# Building a Minibinder for an HD Domain-Containing Protein, Swap by Swap

The target is an HD domain-containing protein from Methylocystaceae, and the sequence used may be a single domain of it.

Target sequence: MSTIDRAIEIATEAHAGQTDKAGEPYILHPLRVAACLPEGEARIVGVLHDVVEDTPWTIEQLRAEGFSEAVLAGVDAVTRRDGESYGDFIVRAGRDPIGREVKIADLADNMDLSRLTEVTEKDRRRRVKYQGALALLS

Starting minibinder, the first working design: QSIFDIILRIFRKYFKGNPTLIAALEKLIEAAEEAGGESDEDIDELLEQLEKIVIVFLNDDDDDDDDDYDAIIAEWEKIIRRVRRLMRRR

Here is the predicted structure of the unmutated complex.
Amino acid sequence: MSTIDRAIEIATEAHAGQTDKAGEPYILHPLRVAACLPEGEARIVGVLHDVVEDTPWTIEQLRAEGFSEAVLAGVDAVTRRDGESYGDFIVRAGRDPIGREVKIADLADNMDLSRLTEVTEKDRRRRVKYQGALALLS
Amino acid sequence: QSIFDIILRIFRKYFKGNPTLIAALEKLIEAAEEAGGESDEDIDELLEQLEKIVIVFLNDDDDDDDDDYDAIIAEWEKIIRRVRRLMRRR
């Protein structure tokens, strides 16, 4: 089973107990990201995009679930590696067509400060960094 | 020698140890050159975009210390002052 429904099930279980900066369930972020992506493999990657980075799941476990190689490459492209600088990560993510599209949607969601009850200078500086990352991907 | 060549030369010198950053800056400067806008406003907009790219590569830490960020901006401002001095002399 390699459907969007299975991807959502995996992401929901994997992110269980995690919260975002506003204190909301973390799963809402990948769901918002996926909603901005075209139906198909890109949307599946949108749902899964933090599963390998933020949980014990691996690319090989996702392969065993029956996800396509394009989905696996997309998730891998948007998973930052140990010792990889952020700039190098963004450039690498942009080389995968699905990874690029997903990272753009991810950055757009992360730059939306309206969901925070209090916006700090650290939040605003992080948004500038994300604007730079978006420029790299364009 | 165009303003875009001046900007590229300065950035290649300043960021010599970071070829991925240099390649990203070159791409953006070349796109601006192809667009043909050389007004003060066009160049200020380009420099603002370049600043954001530089921040991506220099502000690598997940823990964004305010002192580190301020140091990056201070260095950027020195570079920009040098760019503007050379623009006026050419």

All the structures below, and the direction of every change in binding, were predicted computationally and have not been confirmed by measurement.

## 1. K52Q

The first mutant carried one swap, K52Q, in the binder's third helix. Its predicted affinity for the target decreased, so K52 stayed. In the working design, K52 both hydrogen-bonded to the target's Q131 and packed against it. Q52 kept the hydrogen bond but lost the packing. Glutamine is shorter than lysine and carries no charge, which probably left it less able to do both jobs at once.

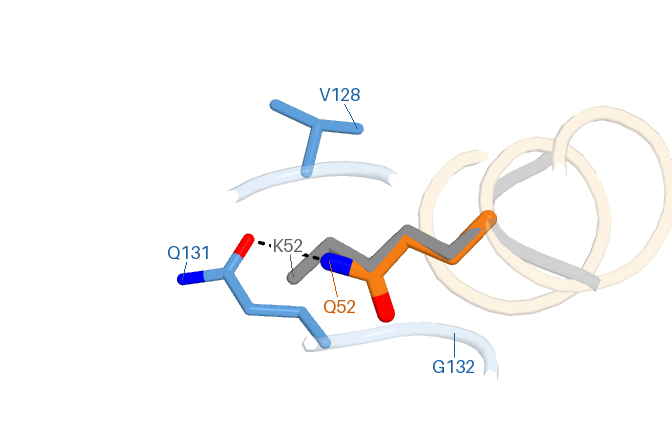
K52Q, with the old side chain in gray, the new one in orange, and the target's V128, Q131 and G132 in blue. In every panel, a dashed line is a polar contact in that particular model; the text counts only contacts that most of the models share.

## 2. V56A

This mutant changed V56, also in the third helix, to alanine. Binding to the target under V56A was predicted to be impaired, and the valine was kept. V56 had nestled among five target residues: Y86, K129, G132, A133 and L136. A56 kept only G132. Nearby, the binder's K52 lost its hydrogen bond to Q131 and I53 its contact with G132, while I55 picked up V128. Alanine is likely too small to fill the space valine had occupied.

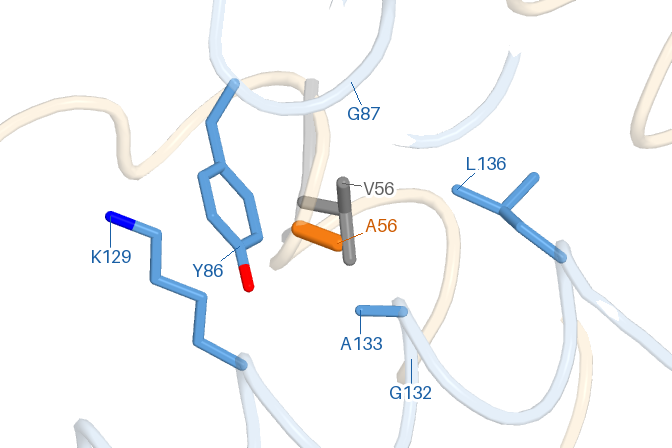
V56A, drawn with the target's Y86, G87, K129, G132, A133 and L136.

## 3. Y69I

Here the swap was Y69I, in the binder's fourth helix. According to the prediction, it made the binder worse at holding the target, and Y69 was retained. The contact list hardly explains why, since both side chains rested against the target's R125. One plausible factor is the loss of the aromatic ring, which can sit favorably against a positively charged arginine in a way isoleucine cannot.

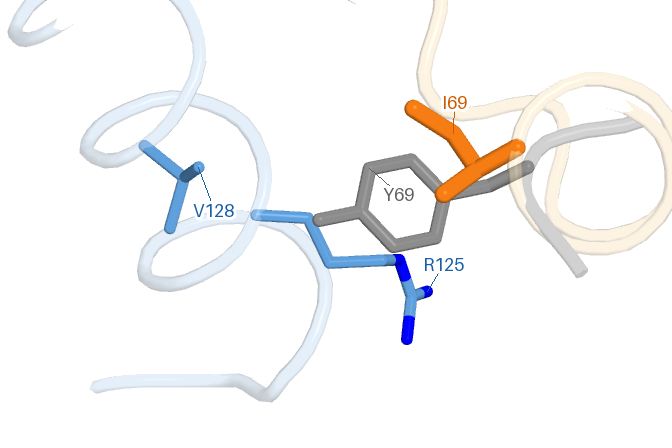
Y69I, drawn with the target's R125 and V128.

## 4. F57Y

This mutant replaced F57, in the third helix, with tyrosine. Its affinity for the target was predicted to decrease, and the working design kept its phenylalanine. Y57 still packed against the target's G87 and L136, just as F57 had. Elsewhere, the binder's D64 gained a salt bridge with R126, while V56 lost touch with A133. The swap adds only a hydroxyl, so the likely cost was placing a polar group in a greasy spot.

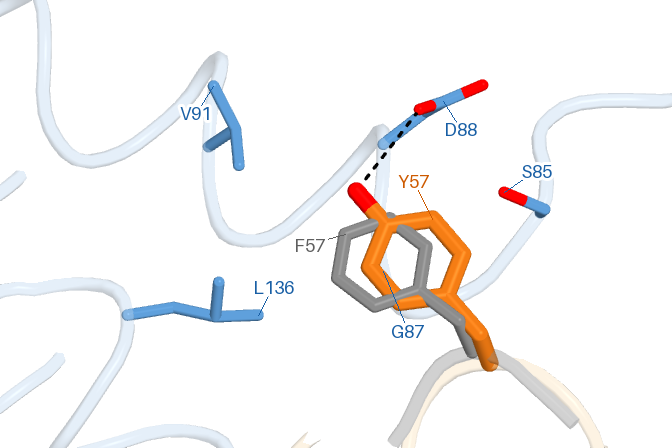
F57Y, drawn with the target's S85, G87, D88, V91 and L136.

## 5. D60V

The swap was D60V, in the loop between the binder's third and fourth helices. Binding to the target was predicted to be impaired, and D60 stayed. That aspartate had formed a salt bridge with the target's R80, packed against S85 and hydrogen-bonded to the backbone of Y86. V60 held no lasting contact. The binder's N59 also lost its backbone hydrogen bond to K129, I53 lost A135, and V56 lost A133. Valine has neither the charge to pair with R80 nor a side chain that can hydrogen-bond, which probably accounts for much of the loss.

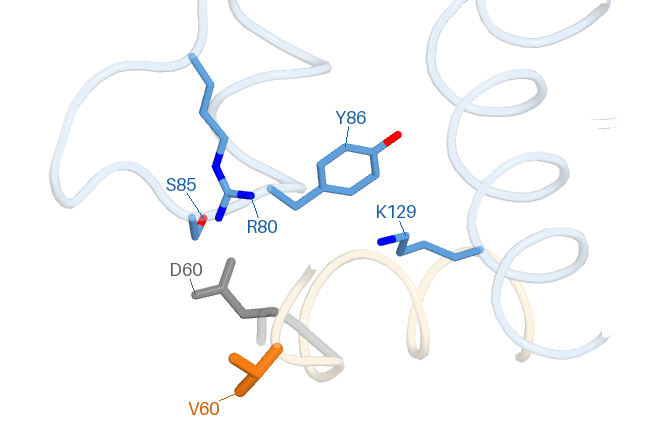
D60V, drawn with the target's R80, S85, Y86 and K129.

## 6. V56Y

This mutant returned to position 56 in the third helix, with tyrosine in place of valine. According to the prediction, V56Y made the binder far worse at holding the target, so the valine remained. The model could not place Y56 reliably, which means its contacts can't be compared with the five that V56 made. Tyrosine is much bulkier than valine, and a likely reading is that it did not fit the space there.

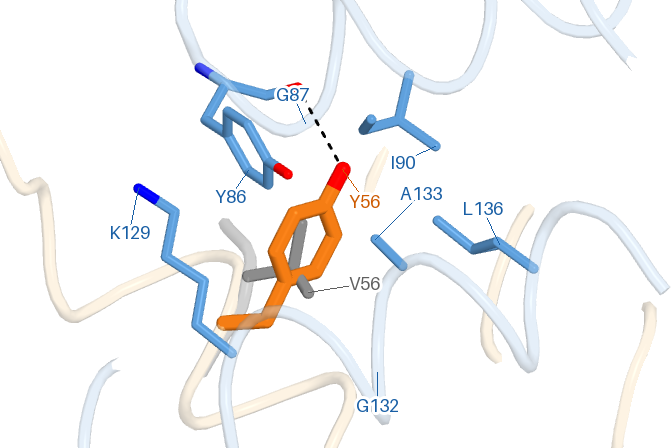
V56Y, drawn with the target's Y86, G87, I90, K129, G132, A133 and L136.

## 7. D63E

D63, in the loop leading to the fourth helix, became glutamate. The mutant's affinity for the target was predicted to be maintained at about the same level, and the working design went on with D63. The aspartate had only grazed the target's K122, and E63 made no lasting contact at all. The neighboring D64 moved into contact with K122 instead. Both residues are acidic, so the charge facing this basic stretch of the target did not change, which may be why so little happened.

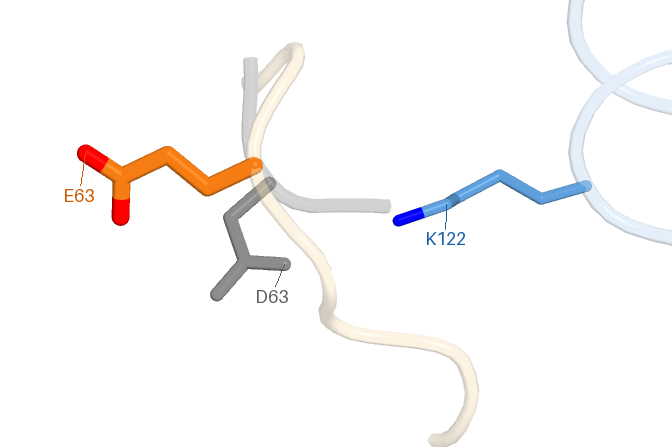
D63E, drawn with the target's K122.

## 8. K52Q/D60P

This mutant combined K52Q in the third helix with D60P in the loop that follows. Binding to the target under the pair was predicted to be impaired, and neither swap was kept. Q52 was left just brushing Q131, G132 and A135, without the hydrogen bond to Q131. P60 made no steady contact, so the salt bridge with R80, the packing on S85 and the hydrogen bond to the backbone of Y86 all went. I53 also lost G132, and V56 lost K129 and A133. Proline, like valine, has no charge to offer R80, but the pair was tested together, so the damage can't be divided between them.

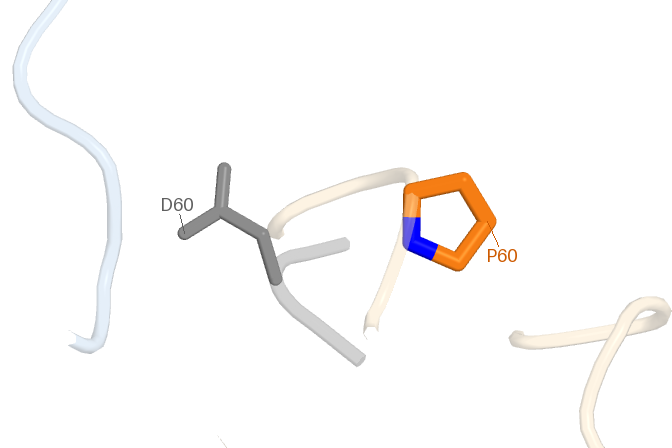
D60P from the K52Q/D60P mutant, with the old binder laid onto the new pose and no target residue close enough to be drawn.

## 9. V56I

Position 56 changed again, this time to isoleucine. According to the prediction, V56I made the binder far worse at holding the target, and V56 stayed. As with tyrosine, the new side chain had no dependable placement, so its contacts can't be read. Isoleucine is greasy like valine but one carbon larger, which suggests that the space here has little room to spare.

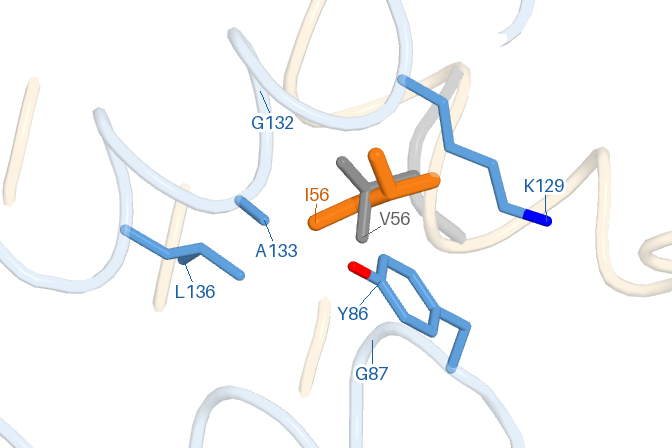
V56I, drawn with the target's Y86, G87, K129, G132, A133 and L136.

## 10. Y69W

This mutant changed Y69, in the fourth helix, to tryptophan. Its affinity for the target was predicted to increase, and Y69W became part of the working design. Y69 had packed against the target's R125 alone, whereas W69 reached both R125 and V128. The binder's N59 also gained a side-chain hydrogen bond to K129 and packed against it. Tryptophan keeps an aromatic surface near the arginine and adds greasy area for V128, a likely source of the gain.

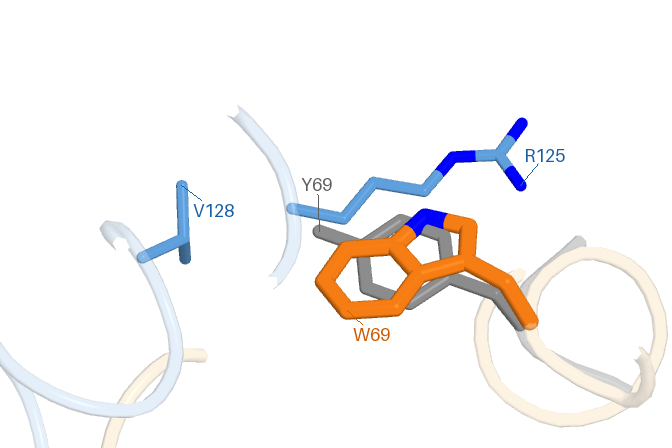
Y69W, drawn with the target's R125 and V128.

## 11. V56A

The alanine swap at position 56 was made again, now alongside W69. Binding to the target under V56A was predicted to be impaired, and the working design kept V56. As before, A56 held on to G132 and lost Y86, K129, A133 and L136. This time N59 also lost its new hydrogen bond to K129, and D70 lost a salt bridge with R125. The same explanation fits: alanine probably leaves space unfilled.

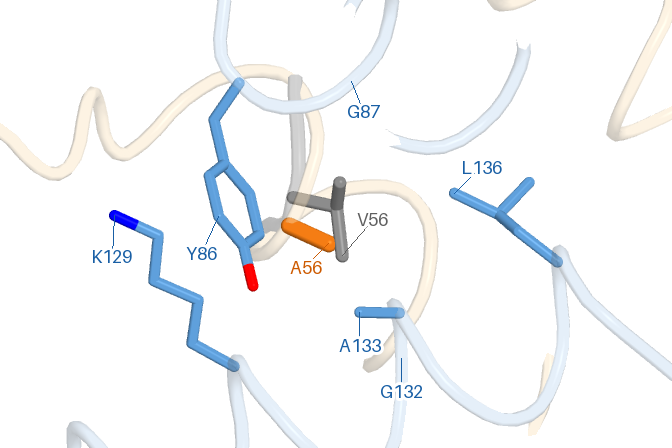
V56A in the design carrying W69, drawn with the target's Y86, G87, K129, G132, A133 and L136.

## 12. T20H

T20, in the binder's second helix, became histidine. According to the prediction, T20H made the binder no better or worse at holding the target, and the threonine was kept. Both residues hydrogen-bonded to the target's D88, but H20 gave up the packing on V91. The binder's F57 took up contact with V91, and V56 gained a backbone-to-backbone hydrogen bond with G87, while D62 lost a salt bridge with R80. These gains and losses may roughly cancel.

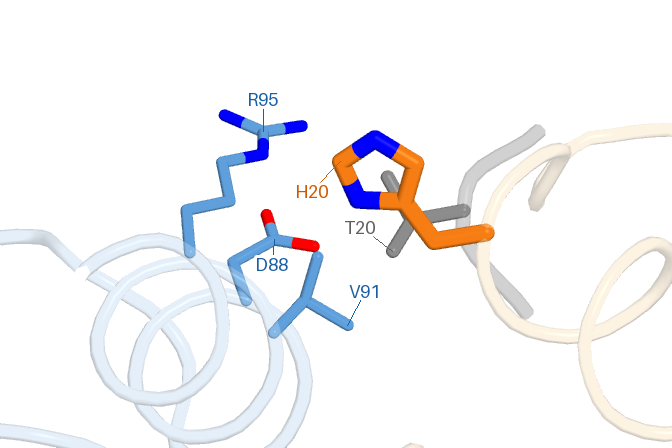
T20H, drawn with the target's D88, V91 and R95.

## 13. D64I

D64, in the loop just before the fourth helix, was changed to isoleucine. The mutant's affinity for the target was predicted to increase, and D64I joined Y69W in the working design. D64 had formed a salt bridge with the target's R126. I64 instead packed against R125 and hydrogen-bonded to it through its own backbone. The binder's D63 took over the salt bridge with R126 and packed on K122. There were losses too: D62 let go of R80, D70 of R125, and N59 of its packing on K129. With D63 answering R126, the greasy contact from I64 may have come at little cost in charge.

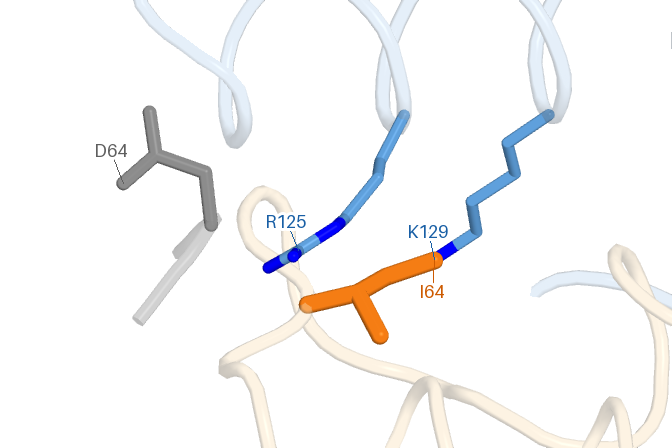
D64I, with the old binder laid onto the new pose, drawn with the target's R125 and K129.

## 14. Q49T/E77N

This mutant paired Q49T in the third helix with E77N in the fourth. Binding to the target under the two swaps was predicted to be improved, and both were carried forward. The contacts offer little explanation. Q49 had made no steady contact, and T49 only skimmed the target's A135. Position 77 touched nothing before or after. The swaps were never tried apart, so neither can be credited.

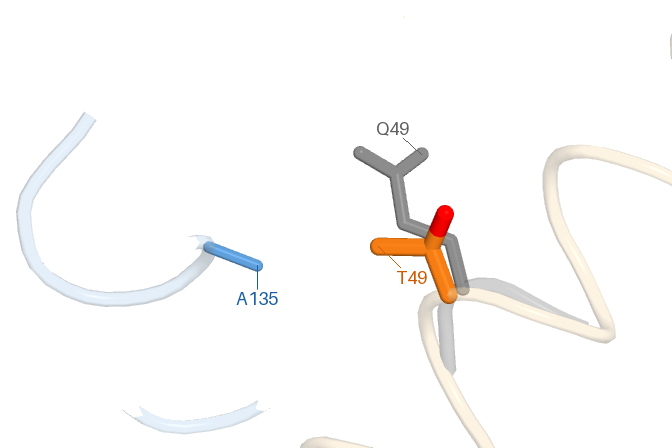
Q49T from the Q49T/E77N mutant, drawn with the target's A135.

## 15. K52Q/V56A

Two swaps in the third helix, K52Q and V56A, were combined. According to the prediction, they made the binder far worse at holding the target, and both original residues stayed. Neither new side chain could be placed with confidence, so there are no contacts to compare. K52 had been holding Q131, and V56 had been filling its five-residue site. Losing lysine's length and valine's bulk together is a plausible cause.

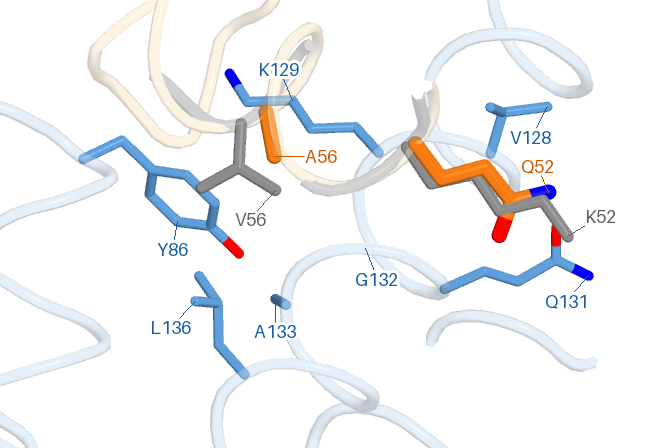
K52Q/V56A, laid onto the earlier design's pose, drawn with the target's Y86, V128, K129, Q131, G132, A133 and L136.

## 16. K52Y

This mutant changed K52 to tyrosine. Its affinity for the target was predicted to decrease, and the lysine was kept. Y52 still packed against Q131 and added V128, but the hydrogen bond to Q131 was gone, and the binder's I53 lost G132. Glutamine had kept the hydrogen bond and lost the packing, while tyrosine did the reverse. Lysine seems to suit this spot because it can do both.

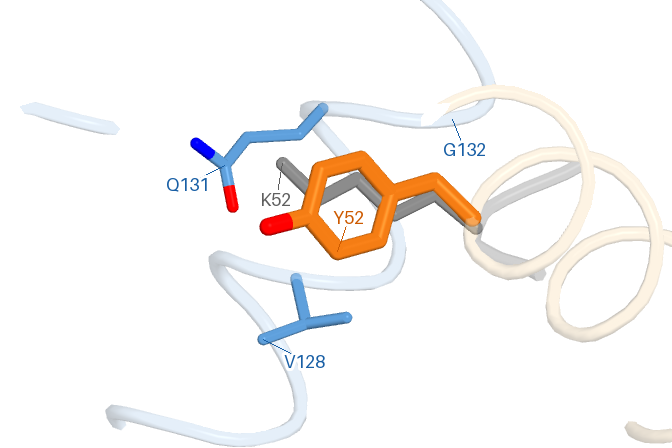
K52Y, drawn with the target's V128, Q131 and G132.

## 17. D60V/D63Y

Two loop residues changed together, D60V and D63Y. Binding to the target was predicted to be severely impaired, and both aspartates stayed. By this stage D60 hydrogen-bonded to R80 through its own backbone, packed on S85 and bonded to the backbone of Y86, while D63 packed on K122 and formed a salt bridge with R126. V60 merely brushed R80, and Y63 barely reached K122 and R126. V56 lost A133, and D62 gained a backbone hydrogen bond to K129 as N59 lost its own. Removing two negative charges from a basic surface likely hurt, though the pair can't be separated.

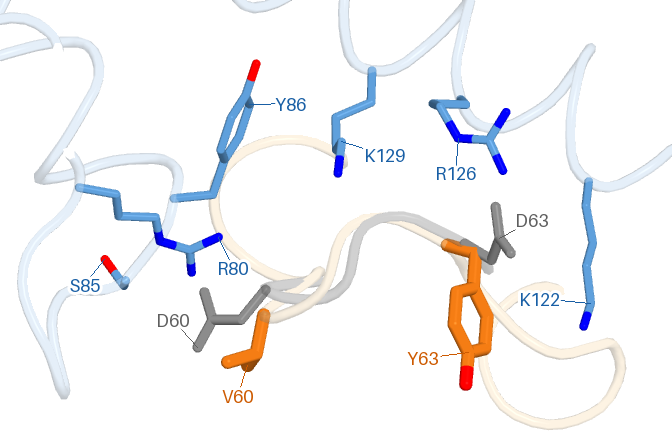
D60V/D63Y, drawn with the target's R80, S85, Y86, K122, R126 and K129.

## 18. W69F

W69, in the fourth helix, was changed to phenylalanine. According to the prediction, W69F made the binder far worse at holding the target, and the tryptophan stayed. F69 still packed on R125 but lost V128. D63 lost its packing on K122, and I64 its backbone hydrogen bond to R125. New contacts appeared as well: D62 with R80, I64 with K129, and the backbone of D66 with R125. Phenylalanine is aromatic but smaller, so the missing surface probably mattered, though the contacts alone don't account for so large a drop.

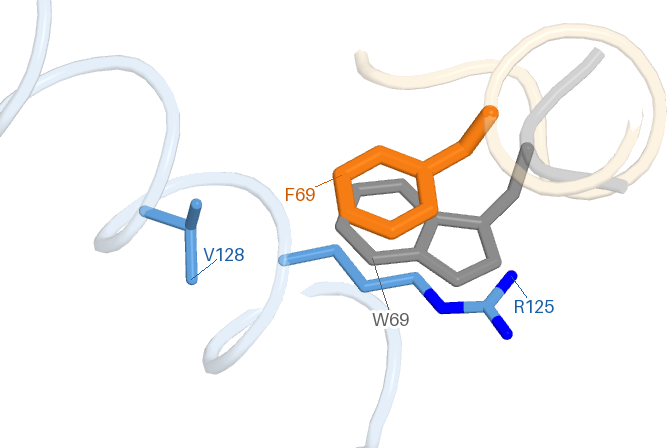
W69F, drawn with the target's R125 and V128.

## The final design

The best design overall was the starting minibinder with Y69W, D64I, Q49T and E77N. It was predicted to bind far better than the start, and its modelled interface was confident.

Final minibinder: QSIFDIILRIFRKYFKGNPTLIAALEKLIEAAEEAGGESDEDIDELLETLEKIVIVFLNDDDDIDDDDWDAIIAEWNKIIRRVRRLMRRR

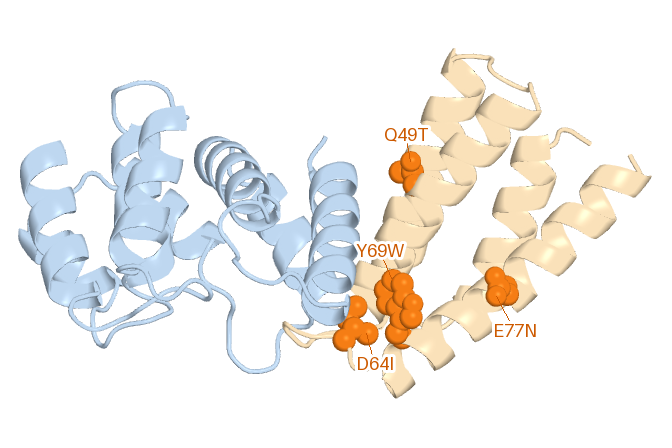
The whole final complex, with the target in pale blue, the binder in pale orange, and the side chains that differ from the start as orange spheres.

## What this target wants from a binder

The predictions favor a binder that meets two kinds of surface: a greasy, tight site around the target's Y86, G132, A133 and L136, and a basic one around R80, K122, R125, R126 and K129.

For the greasy site, they favor valine at position 56. Alanine gave up most of its contacts in two different designs, and isoleucine and tyrosine fared far worse. Position 57 favors phenylalanine over tyrosine. Position 52 favors lysine, which both packs on and hydrogen-bonds to Q131.

For the basic surface, the predictions favor aspartate at position 60. Valine alone was worse there, and proline and a second valine also fared badly, though each came with another swap. Position 63 accepted either acid in an early design, and its aspartate later paired with R126. Tyrosine there was tested only alongside D60V, so its own cost is unknown. Not every residue near the arginines needs a charge, since isoleucine was favored over aspartate at position 64.

Position 69 favors tryptophan, which spans R125 and V128. Tyrosine was weaker, isoleucine weaker still, and phenylalanine far behind tryptophan. Position 20 tolerated threonine or histidine, both of which hydrogen-bond to D88. The gain from Q49T/E77N remains unexplained and is best treated as a pair.

What the predictions advise against is resizing the side chain at 56, adding a hydroxyl at 57, removing the acid at 60, or trimming the tryptophan at 69.